Designing a minibinder against ribonuclease P protein

A tyrosine sits on a helix of the ribonuclease P protein component from an uncultured Desulfovibrio species, between a small hydrophobic patch and a rim rich in arginine and lysine. That surface is the target site for a 91-residue helical minibinder.

Target sequence: MEKGQAPAPDAGGNVQRRTWPRERRIIRRAEYTACYESGRRFHTEHFLVFVRYGRGDSPAPARLGSAVSRKVGKAVLRNRIKRLLREFFRHHVRHIPDGTDIVVVAKRQAGEVALRQSDVDRQLGAVLRRLSKNLPV

Starting binder: MKESTEEIRKELIEIFYSLLAAMEEALAKNPVLFAKFEFKLEVAMEEGEKENNPKLIAEKLLKVVKEFEKKYPSKDIAEDREELEEILKEQ

The two are predicted to dock like this:
């Protein structure tokens, strides 16, 4: 019960929603490279998801990277998809082990429909459920 | 203009992942052949990265894509190829 401690709870409630913090972004090229070379791969209808477990010996938070090339659509649409991905990740990060990197690739068909948050939540939620059944604690 | 090296490099990473997804989907029933193209894409990235030269990365990825398209043409792949070609023209 006390092993996977919850992060310190907020004091004063539920309001600290901010921009997506830099430490939760995959920024360095080498980290993207490691994810495709050694990550596990999960297909959904609109996404391909790579998951790489990092070093579990430090309390580094899970990080998200995304790949949404121009074939998916114009910049406004691509940025909207990236925002949907960040919002999903922000709400679920506590269920992802520290040190985990996730890269989400939008397939071409992600630009052919008006994706909603519920579509992203359903598809990526299924991926996270598969991950949690096999993760050591 | 000149900070575009890192922006182009990020675009190339996104294109690489996009190609990987598209090729895996196209070759879903031939995983051995997909693994061959996956390896070629990875080598293209690694060789171009060693030179720290985004144009070289784009050139090497483009060669792999053109080889793929000879047998497996698709709009999905062609649109990524066109983006690679645009990167090569803009320098």
């Amino acid at each position: 019960m006390e092993k996977g401690q919850a992060p310190a709870p907020d004091a004063g409630g539920n309001v600290q929603r901010r921009t997506w913090p830099r430490e939760r972004r995959i920024i360095r090229r080498a980290e993207y490279t490691a994810c495709y070379e050694s990550g596990r791969r999960f297909h959904t209808e609109h996404f391909l998801v790579f998951v790489r477990y990092g070093r579990g010996d430090s309390p580094a938070p899970a990080r998200l990277g995304s790949a949404v090339s121009r074939k998916v659509g114009k910049a406004v649409l691509r940025n909207r998809i990236k925002r949907l991905l960040r919002e999903f990740f922000r709400h679920h990060v506590r269920h992802i082990p520290d040190g985990t990197d996730i890269v989400v690739v939008a397939k071409r068909q992600a630009g052919e429909v008006a994706l909603r948050q519920s579509d992203v939540d359903r598809q990526l939620g299924a991926v996270l459920r598969r991950l949690s059944k096999n993760l050591p604690v | 203009m000149k900070e575009s090296t890192e922006e182009i490099r990020k675009e190339l990473i996104e294109i690489f992942y996009s190609l990987l997804a598209a090729m895996e989907e196209a070759l879903a029933k031939n995983p051995v052949l997909f693994a061959k193209f996956e390896f070629k894409l990875e080598v293209a990235m690694e060789e171009g990265e060693k030179e720290n030269n985004p144009k070289l990365i784009a050139e090497k990825l483009l060669k792999v894509v053109k080889e793929f398209e000879k047998k497996y043409p698709s709009k999905d792949i062609a649109e990524d190829r066109e983006e690679l070609e645009e990167i090569l023209k803009e320098q």

Every structure and change in binding described here is computed, and none is measured. All mutations are in the binder, and the residues they contact are the target's. Each variant is built on and compared with the best design so far, called the reference.

What happens with Leu20→Arg, Ala22→Val, Phe34→Tyr and Glu79→Gln? The first three originals graze target Phe50, Lys71 and Arg41 respectively, while Glu79 on helix 4 forms a salt bridge with Arg108. Predicted binding is much weaker, and no reliable pose emerges. Adding positive charge against a basic surface may contribute.

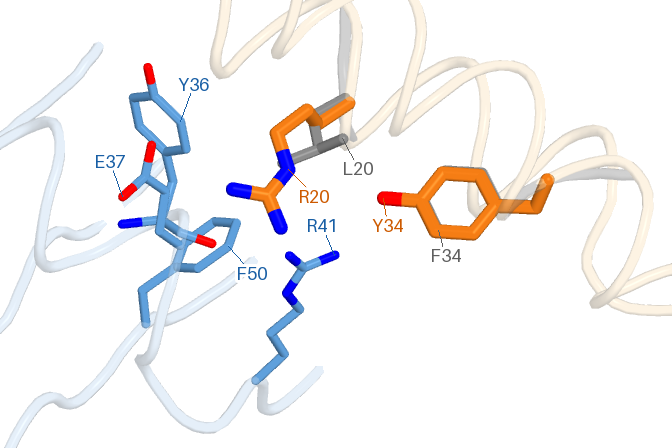
Leu20→Arg and Phe34→Tyr overlaid on the reference pose, with old side chains gray, new ones orange, and target residues including Arg41 and Phe50 blue. Here and below, any dashes link polar atoms that lie close in one sampled model; the description keeps to bonds found in a majority of the models.

How do Lys10→Glu, Glu11→Ser, Ala21→Met and Glu24→Leu fare on helix 1? Lys10 rests against target Tyr32, Glu11 pairs with Arg70, Ala21 meets Leu48, and Glu24 skims His43 and Leu48. Predicted affinity falls sharply. Glu10 gains Lys82 and Met21 reaches Val105 and Lys107, but losing Glu11's salt bridge may outweigh both.

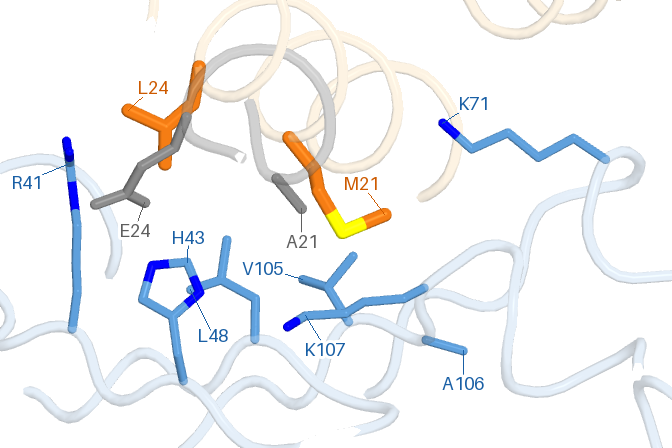
Ala21→Met and Glu24→Leu beside target His43, Leu48 and Val105.

What about Ile13→Val, Ala21→Val, Asp76→Asn and Asp80→Ala? Ile13 lies against target Arg29 and Tyr32, and Ala21 against Leu48. Both aspartates pair with Lys71, and Asp80 also hydrogen-bonds to Ser69. The variant has far weaker predicted binding and cannot be placed confidently, possibly because Lys71 loses two acidic partners.

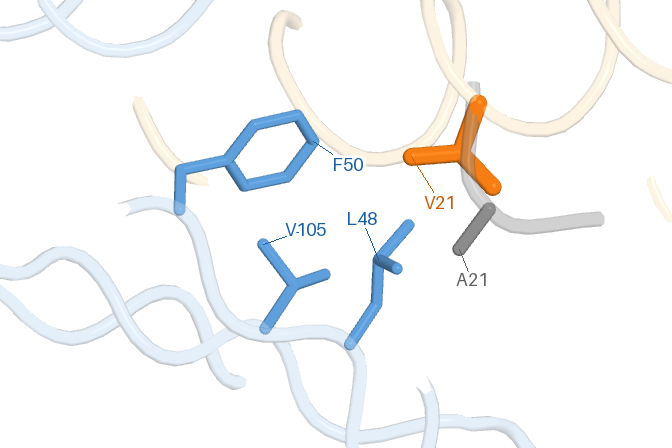
Ala21→Val near target Leu48, Phe50 and Val105.

What follows from Ser18→Asn, Ile57→Met and Ile77→Val? Ser18 hydrogen-bonds to target Ser69 and Lys71, while the isoleucines, on helices 3 and 4, make no lasting target contact. Predicted affinity falls steeply, leaving the pose uncertain. The binder's internal packing might suffer, but the contacts cannot settle the cause.

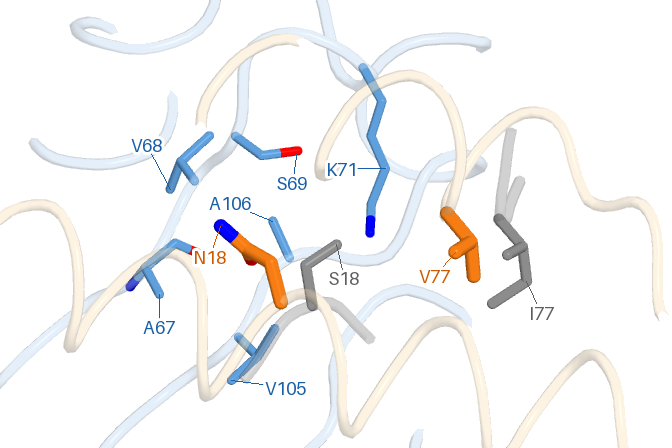
Ser18→Asn and Ile77→Val with target Ser69, Lys71 and Val105.

Where do Glu14→Ala, Ala21→Ile, Glu25→Asn and Glu49→Leu lead? Glu14 and Glu49 pair with target Lys82 and Arg29, Ala21 touches Leu48, and Glu25 brushes Lys107. Predicted binding is weaker. The binder docks differently, with Ala14 against Tyr36 and Phe50 and Ile21 against Arg41, suggesting that the lost salt bridges help set its orientation.

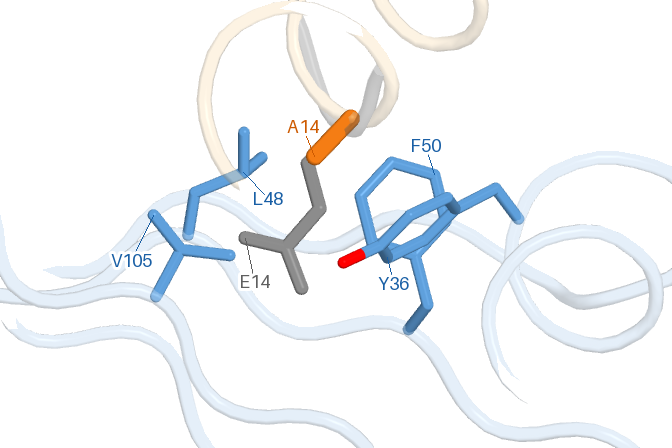
Glu14→Ala near target Tyr36 and Phe50, with the old binder overlaid on the new pose.

What do Lys10→Ile, Lys75→Gly and Glu79→Gln do? The lysines lean on target Tyr32 and Arg108, and Glu79 contacts Lys71 and pairs with Arg108. A large fall in predicted affinity follows. Gln79 keeps only Lys71, Ile10 and Gly75 have no steady partners, and binder Asp80 loses its bond to Ser69. The losses probably add up.

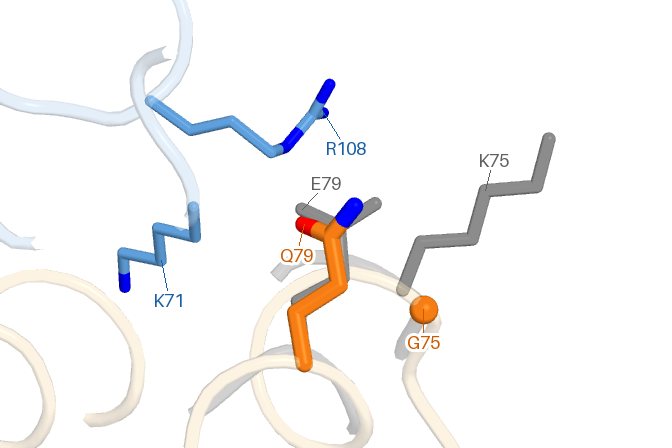
Glu79→Gln and Lys75→Gly beside target Lys71 and Arg108.

How does the design respond to Glu14→Ser, Glu83→Arg and Glu86→Arg? Glu14 pairs with target Lys82, and the other two, on helix 4, with Arg70. Predicted binding is far weaker, with no dependable pose. Three salt bridges are removed, and the new arginines would likely repel Arg70.

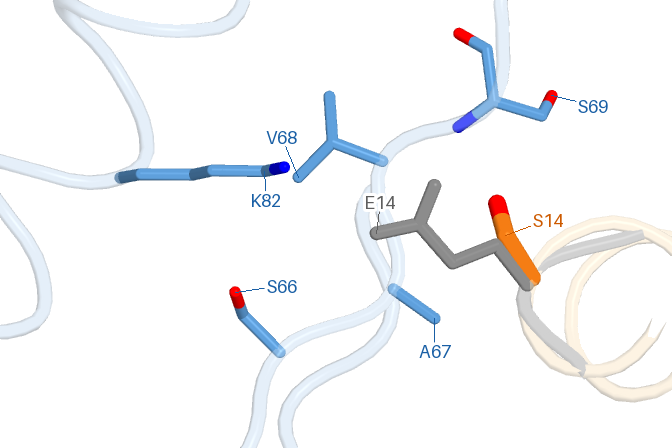
Glu14→Ser overlaid on the reference pose near target Ala67 and Lys82.

What if Ile13→Val, Ala21→Val and Glu79→Val come together? Ile13 touches target Arg29 and Tyr32, Ala21 touches Leu48, and Glu79 spans Lys71 and Arg108. Predicted affinity falls. Val13 keeps both partners and Val21 adds Val105. Binder Asp76 takes over the Arg108 salt bridge, but Asp80 loses Ser69, so a less favorable polar network may be responsible.

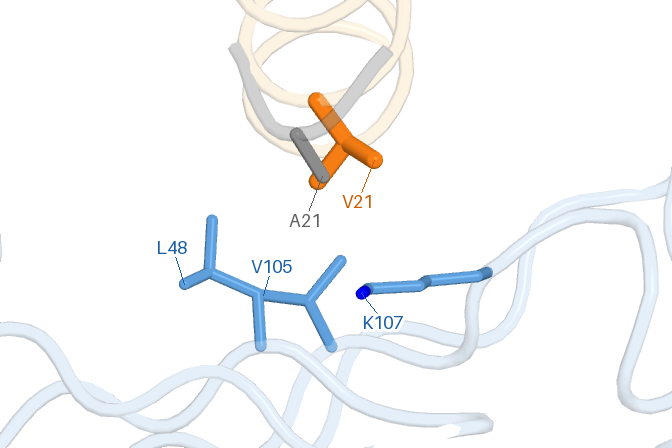
Ala21→Val beside target Leu48, Val105 and Lys107.

How does pairing Ser18→Asn with Glu79→Ile turn out? Ser18 hydrogen-bonds to target Ser69 and Lys71, while Glu79 touches that same lysine and pairs with Arg108. Predicted binding becomes much weaker, and the placement is unreliable. Disturbing two neighbors of Lys71 may be costly in this arrangement, though neither mutation is isolated.

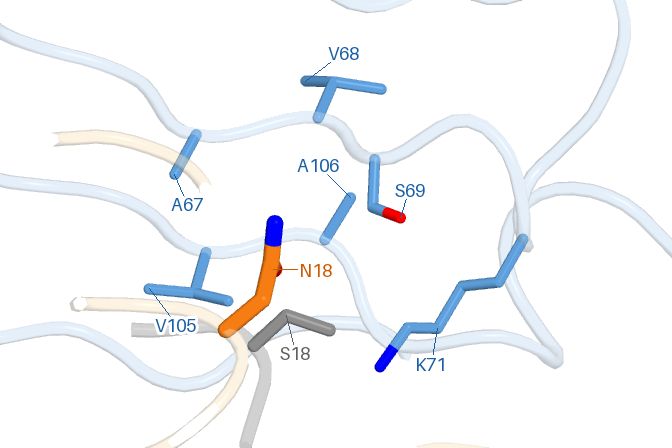
Ser18→Asn near target Ser69 and Lys71.

What comes of Phe16→Ile, Ala21→Tyr and Glu86→Trp? The originals contact target Tyr36, Leu48 and Arg70 respectively, the last through a salt bridge. Predicted affinity falls a long way, and no pose is convincing. Crowding at position 21 and the lost charge are both plausible causes.

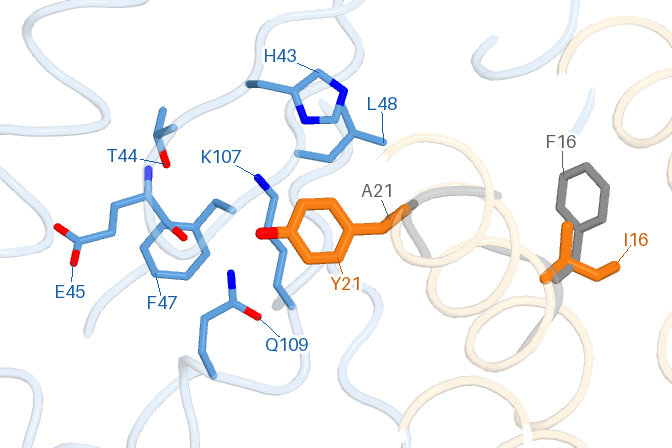
Ala21→Tyr and Phe16→Ile overlaid on the reference pose near target His43, Leu48 and Lys107.

What happens with Tyr17→Met, Ser18→Asn, Glu38→Lys and Asp80→Leu? Tyr17 hydrogen-bonds to the backbone of target Tyr32 and Tyr36 and nestles among those residues, Phe50, Ala67, Val103 and Val105. Ser18 and Asp80 both engage Ser69 and Lys71, while Glu38 on helix 2 pairs with Arg41. Predicted binding is much stronger, and all four mutations enter the reference.

The pose shifts. Met17 sits against Tyr32, Tyr36 and Ala67, Asn18 hydrogen-bonds to Lys71, Lys38 pairs with Glu37, and Leu80 only brushes Ser69. Binder Leu20 and Glu24 gain hydrogen bonds to Tyr36. Flexible methionine may let helix 1 settle differently, though no single mutation can take the credit. Asn18 also appears in two much poorer variants, so its value probably depends on context.

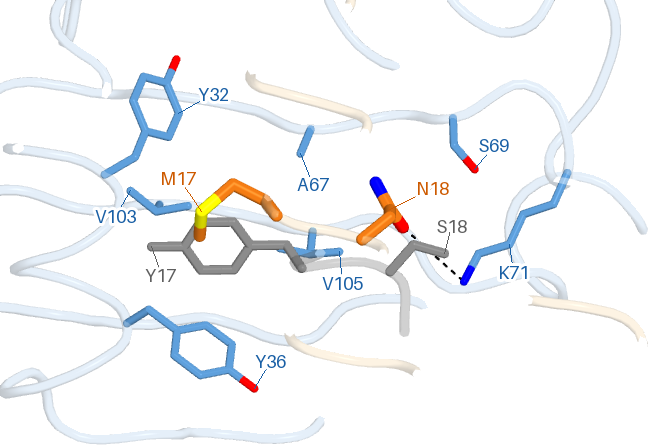
Tyr17→Met and Ser18→Asn among target Tyr32, Tyr36, Ala67 and Lys71.

What do Phe34→Leu and Glu86→Met do from here? Phe34 on helix 2 grazes target Tyr36, and Glu86 pairs with Arg70. Predicted affinity falls sharply. Leu34 loses contact, Met86 touches Arg70 without a charge to offer, and binder Lys38 leaves Glu37 for Tyr36. The two missing salt bridges are a likely explanation.

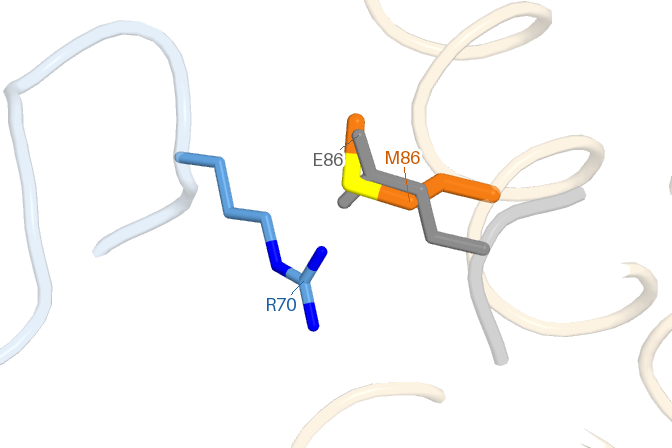
Glu86→Met beside target Arg70.

How about Leu80→Pro and Glu83→Gln? Leu80 lightly touches target Ser69, while Glu83 lies against Ser69 and Arg70 and hydrogen-bonds to the arginine's backbone. The result is far weaker predicted binding and an unresolved pose. Proline lacks the backbone hydrogen that a helix relies on, so it may distort helix 4.

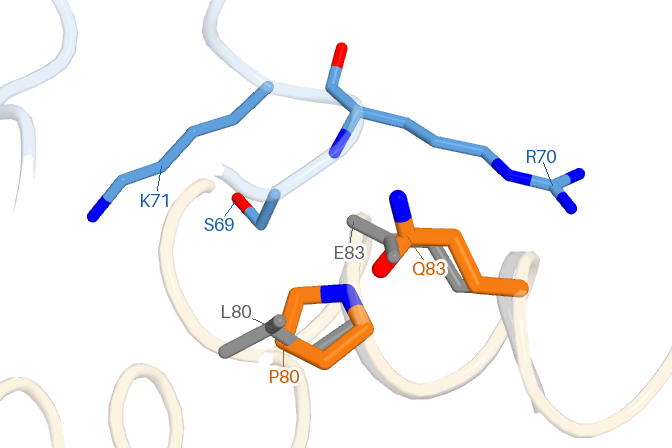
Glu83→Gln and Leu80→Pro overlaid on the reference pose near target Ser69, Arg70 and Lys71.

Where do Leu20→Trp, Ala21→Ile and Glu24→Leu take the design? Leu20 and Glu24 hydrogen-bond to target Tyr36, Glu24 also pairs with Arg41, and Ala21 skims Tyr36 and Leu48. Predicted affinity falls heavily, with no trustworthy placement. The added bulk may crowd Tyr36, and leucine cannot replace Glu24's polar bonds.

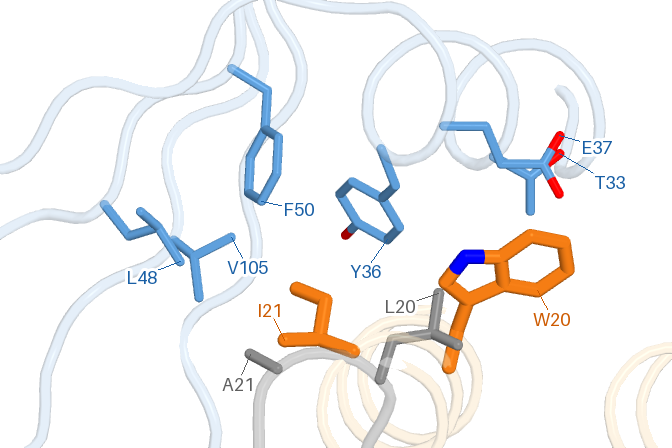
Leu20→Trp and Ala21→Ile near target Tyr36, Leu48 and Phe50.

What is the effect of Arg9→Lys, Glu14→Ser, Leu20→Arg and Glu24→Ile? Arg9 brushes target Ile27, Glu14 engages Ala67 and Lys82, Leu20 holds Tyr36, and Glu24 links Tyr36 and Arg41. Predicted binding is much weaker. Arg20 finds Glu37, but the salt bridges to Lys82 and Arg41 vanish and binder Met17 leaves Ala67, which suggests a loosened helix 1.

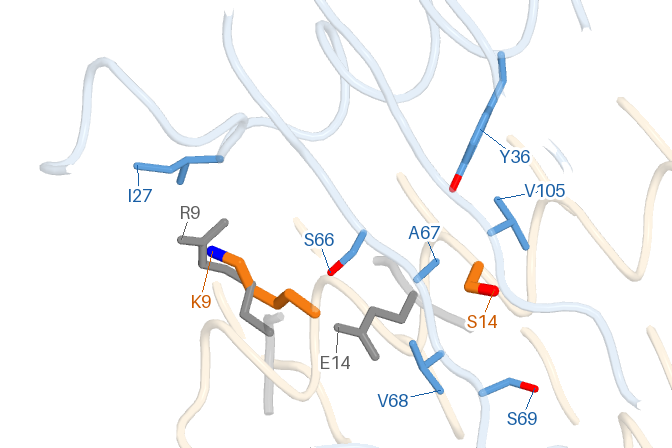
Glu14→Ser and Arg9→Lys with target Ile27, Tyr36 and Ala67.

How do Glu24→Arg and Leu80→Asn fare? Glu24 bonds to target Tyr36 and Arg41, whereas Leu80 scarcely reaches Ser69. There is a steep fall in predicted affinity, and the pose is uncertain. Repulsion between binder Arg24 and target Arg41 is a reasonable suspect.

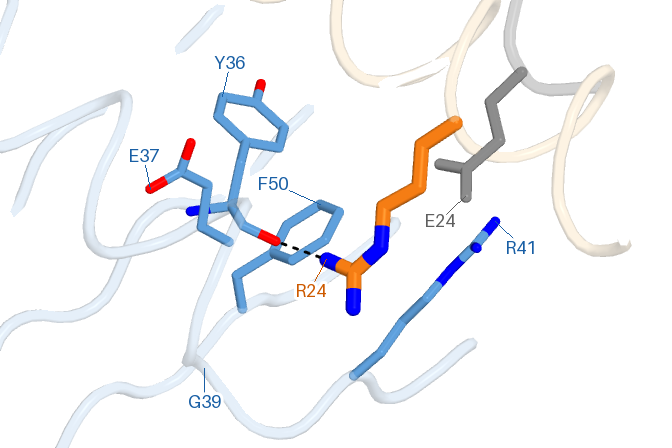
Glu24→Arg near target Tyr36, Glu37 and Arg41.

What about Phe16→Tyr, Glu79→Ile and Glu86→Asp? Phe16 now rests on target Arg29, Glu79 touches Lys71 and pairs with Arg108, and Glu86 pairs with Arg70. Predicted affinity rises, making this the reference. Tyr16 adds a hydrogen bond to Thr33, Ile79 stays against Lys71, Asp86 keeps its salt bridge, and binder Glu42 gains one with Arg29. The new bonds plausibly outweigh the charge lost at position 79.

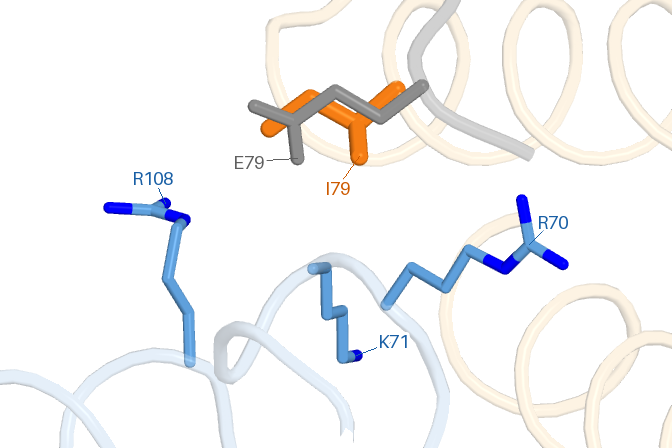
Glu79→Ile beside target Arg70, Lys71 and Arg108.

What follows from Lys10→Glu and Ala22→Asp? Lys10 hydrogen-bonds to the backbone of target Ser66 and lies near Lys82, while Ala22 has no steady partner. Predicted binding is stronger, and both mutations are carried forward. Asp22 pairs with Lys71 in place of binder Asp76, and binder Glu6 gains Arg22. Glu10 makes no lasting contact but may relieve repulsion from Lys82. Its earlier appearance in a much poorer variant shows that it is no guarantee alone.

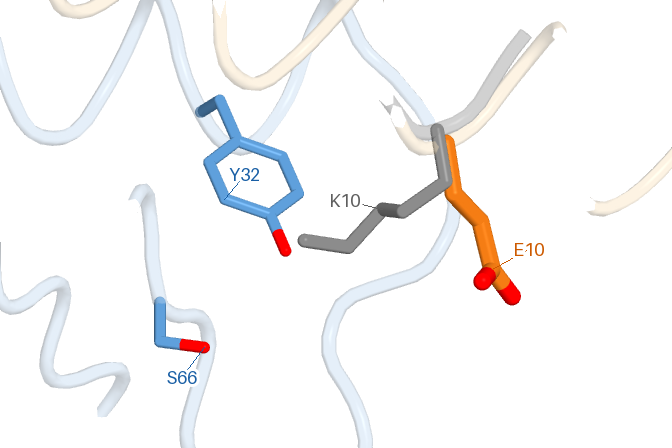
Lys10→Glu near target Tyr32 and Ser66.

What happens with Ala21→Pro, Asp22→Glu, Glu24→Ser and Ile79→Met? Ala21 grazes target Tyr36 and Leu48, Asp22 pairs with Lys71, Glu24 bonds to Tyr36 and Arg41, and Ile79 lies along Arg70 and Lys71. Predicted affinity falls. Pro21 meets Leu48, and Glu22 and Met79 retain Lys71, but Ser24 hardly reaches its partners. Binder Met17 loses Tyr36 and Ala67, and Leu20 loses its hydrogen bond, perhaps because proline and the shorter serine unsettle helix 1.

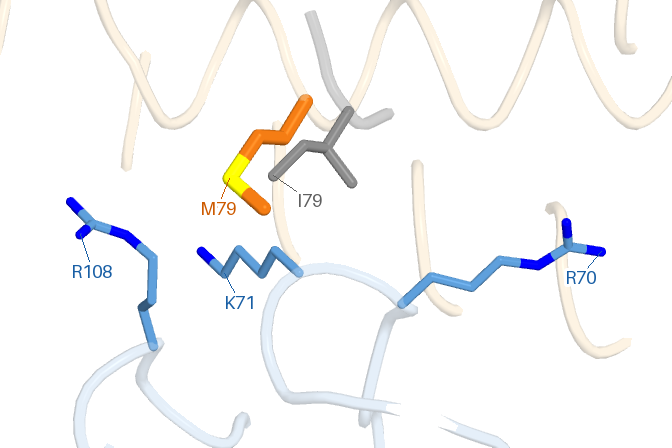
Ile79→Met beside target Arg70, Lys71 and Arg108.

The best design overall combines Lys10→Glu, Phe16→Tyr, Tyr17→Met, Ser18→Asn, Ala22→Asp, Glu38→Lys, Glu79→Ile, Asp80→Leu and Glu86→Asp. Its predicted binding is much stronger than the starting binder's, and its interface is modelled with confidence.

Final sequence: MKESTEEIREELIEIYMNLLADMEEALAKNPVLFAKFKFKLEVAMEEGEKENNPKLIAEKLLKVVKEFEKKYPSKDIAILREELEDILKEQ

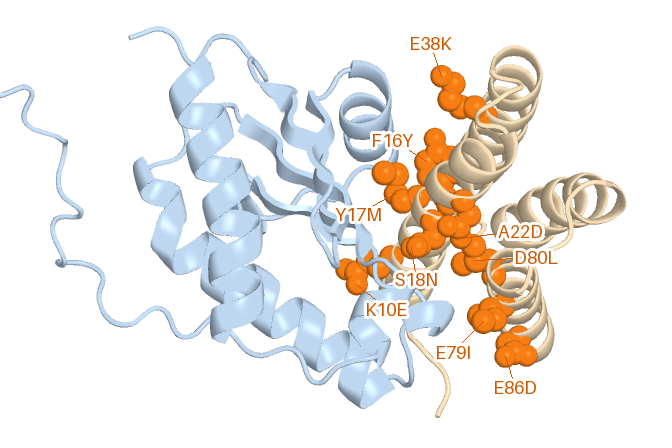
The whole final complex, with the target pale blue, the binder pale orange and side chains that differ from the start as orange spheres.

The predictions favor a binder that lays moderately sized hydrophobic side chains against the target's Tyr32 and Tyr36. Ile13, Met17 and Leu20 on helix 1 supply that core, with Phe34 alongside. Hydrogen bonds border it, from binder Tyr16 to target Thr33, Asn18 to Lys71, and Glu24 to Tyr36.

Around the core, they favor acids matched to the target's basic residues: binder Glu6 with Arg22, Glu14 with Lys82, Asp22 with Lys71, Glu24 with Arg41, and Asp76 with Arg108. Binder Glu42, Glu46 and Glu49 surround Arg29, while Glu11, Glu83 and Asp86 engage Arg70. The matching is local, since binder Lys38 suits the target's Glu37, and uncharged Ile79 can lie along Arg70 and Lys71.

The predictions disfavor variants that remove the acid at binder positions 14, 24, 83 or 86, enlarge Ala21, or put proline in an interface helix. Each of these lessons comes from mutations made in groups, so a side chain is best judged together with its neighbors and the pose they adopt.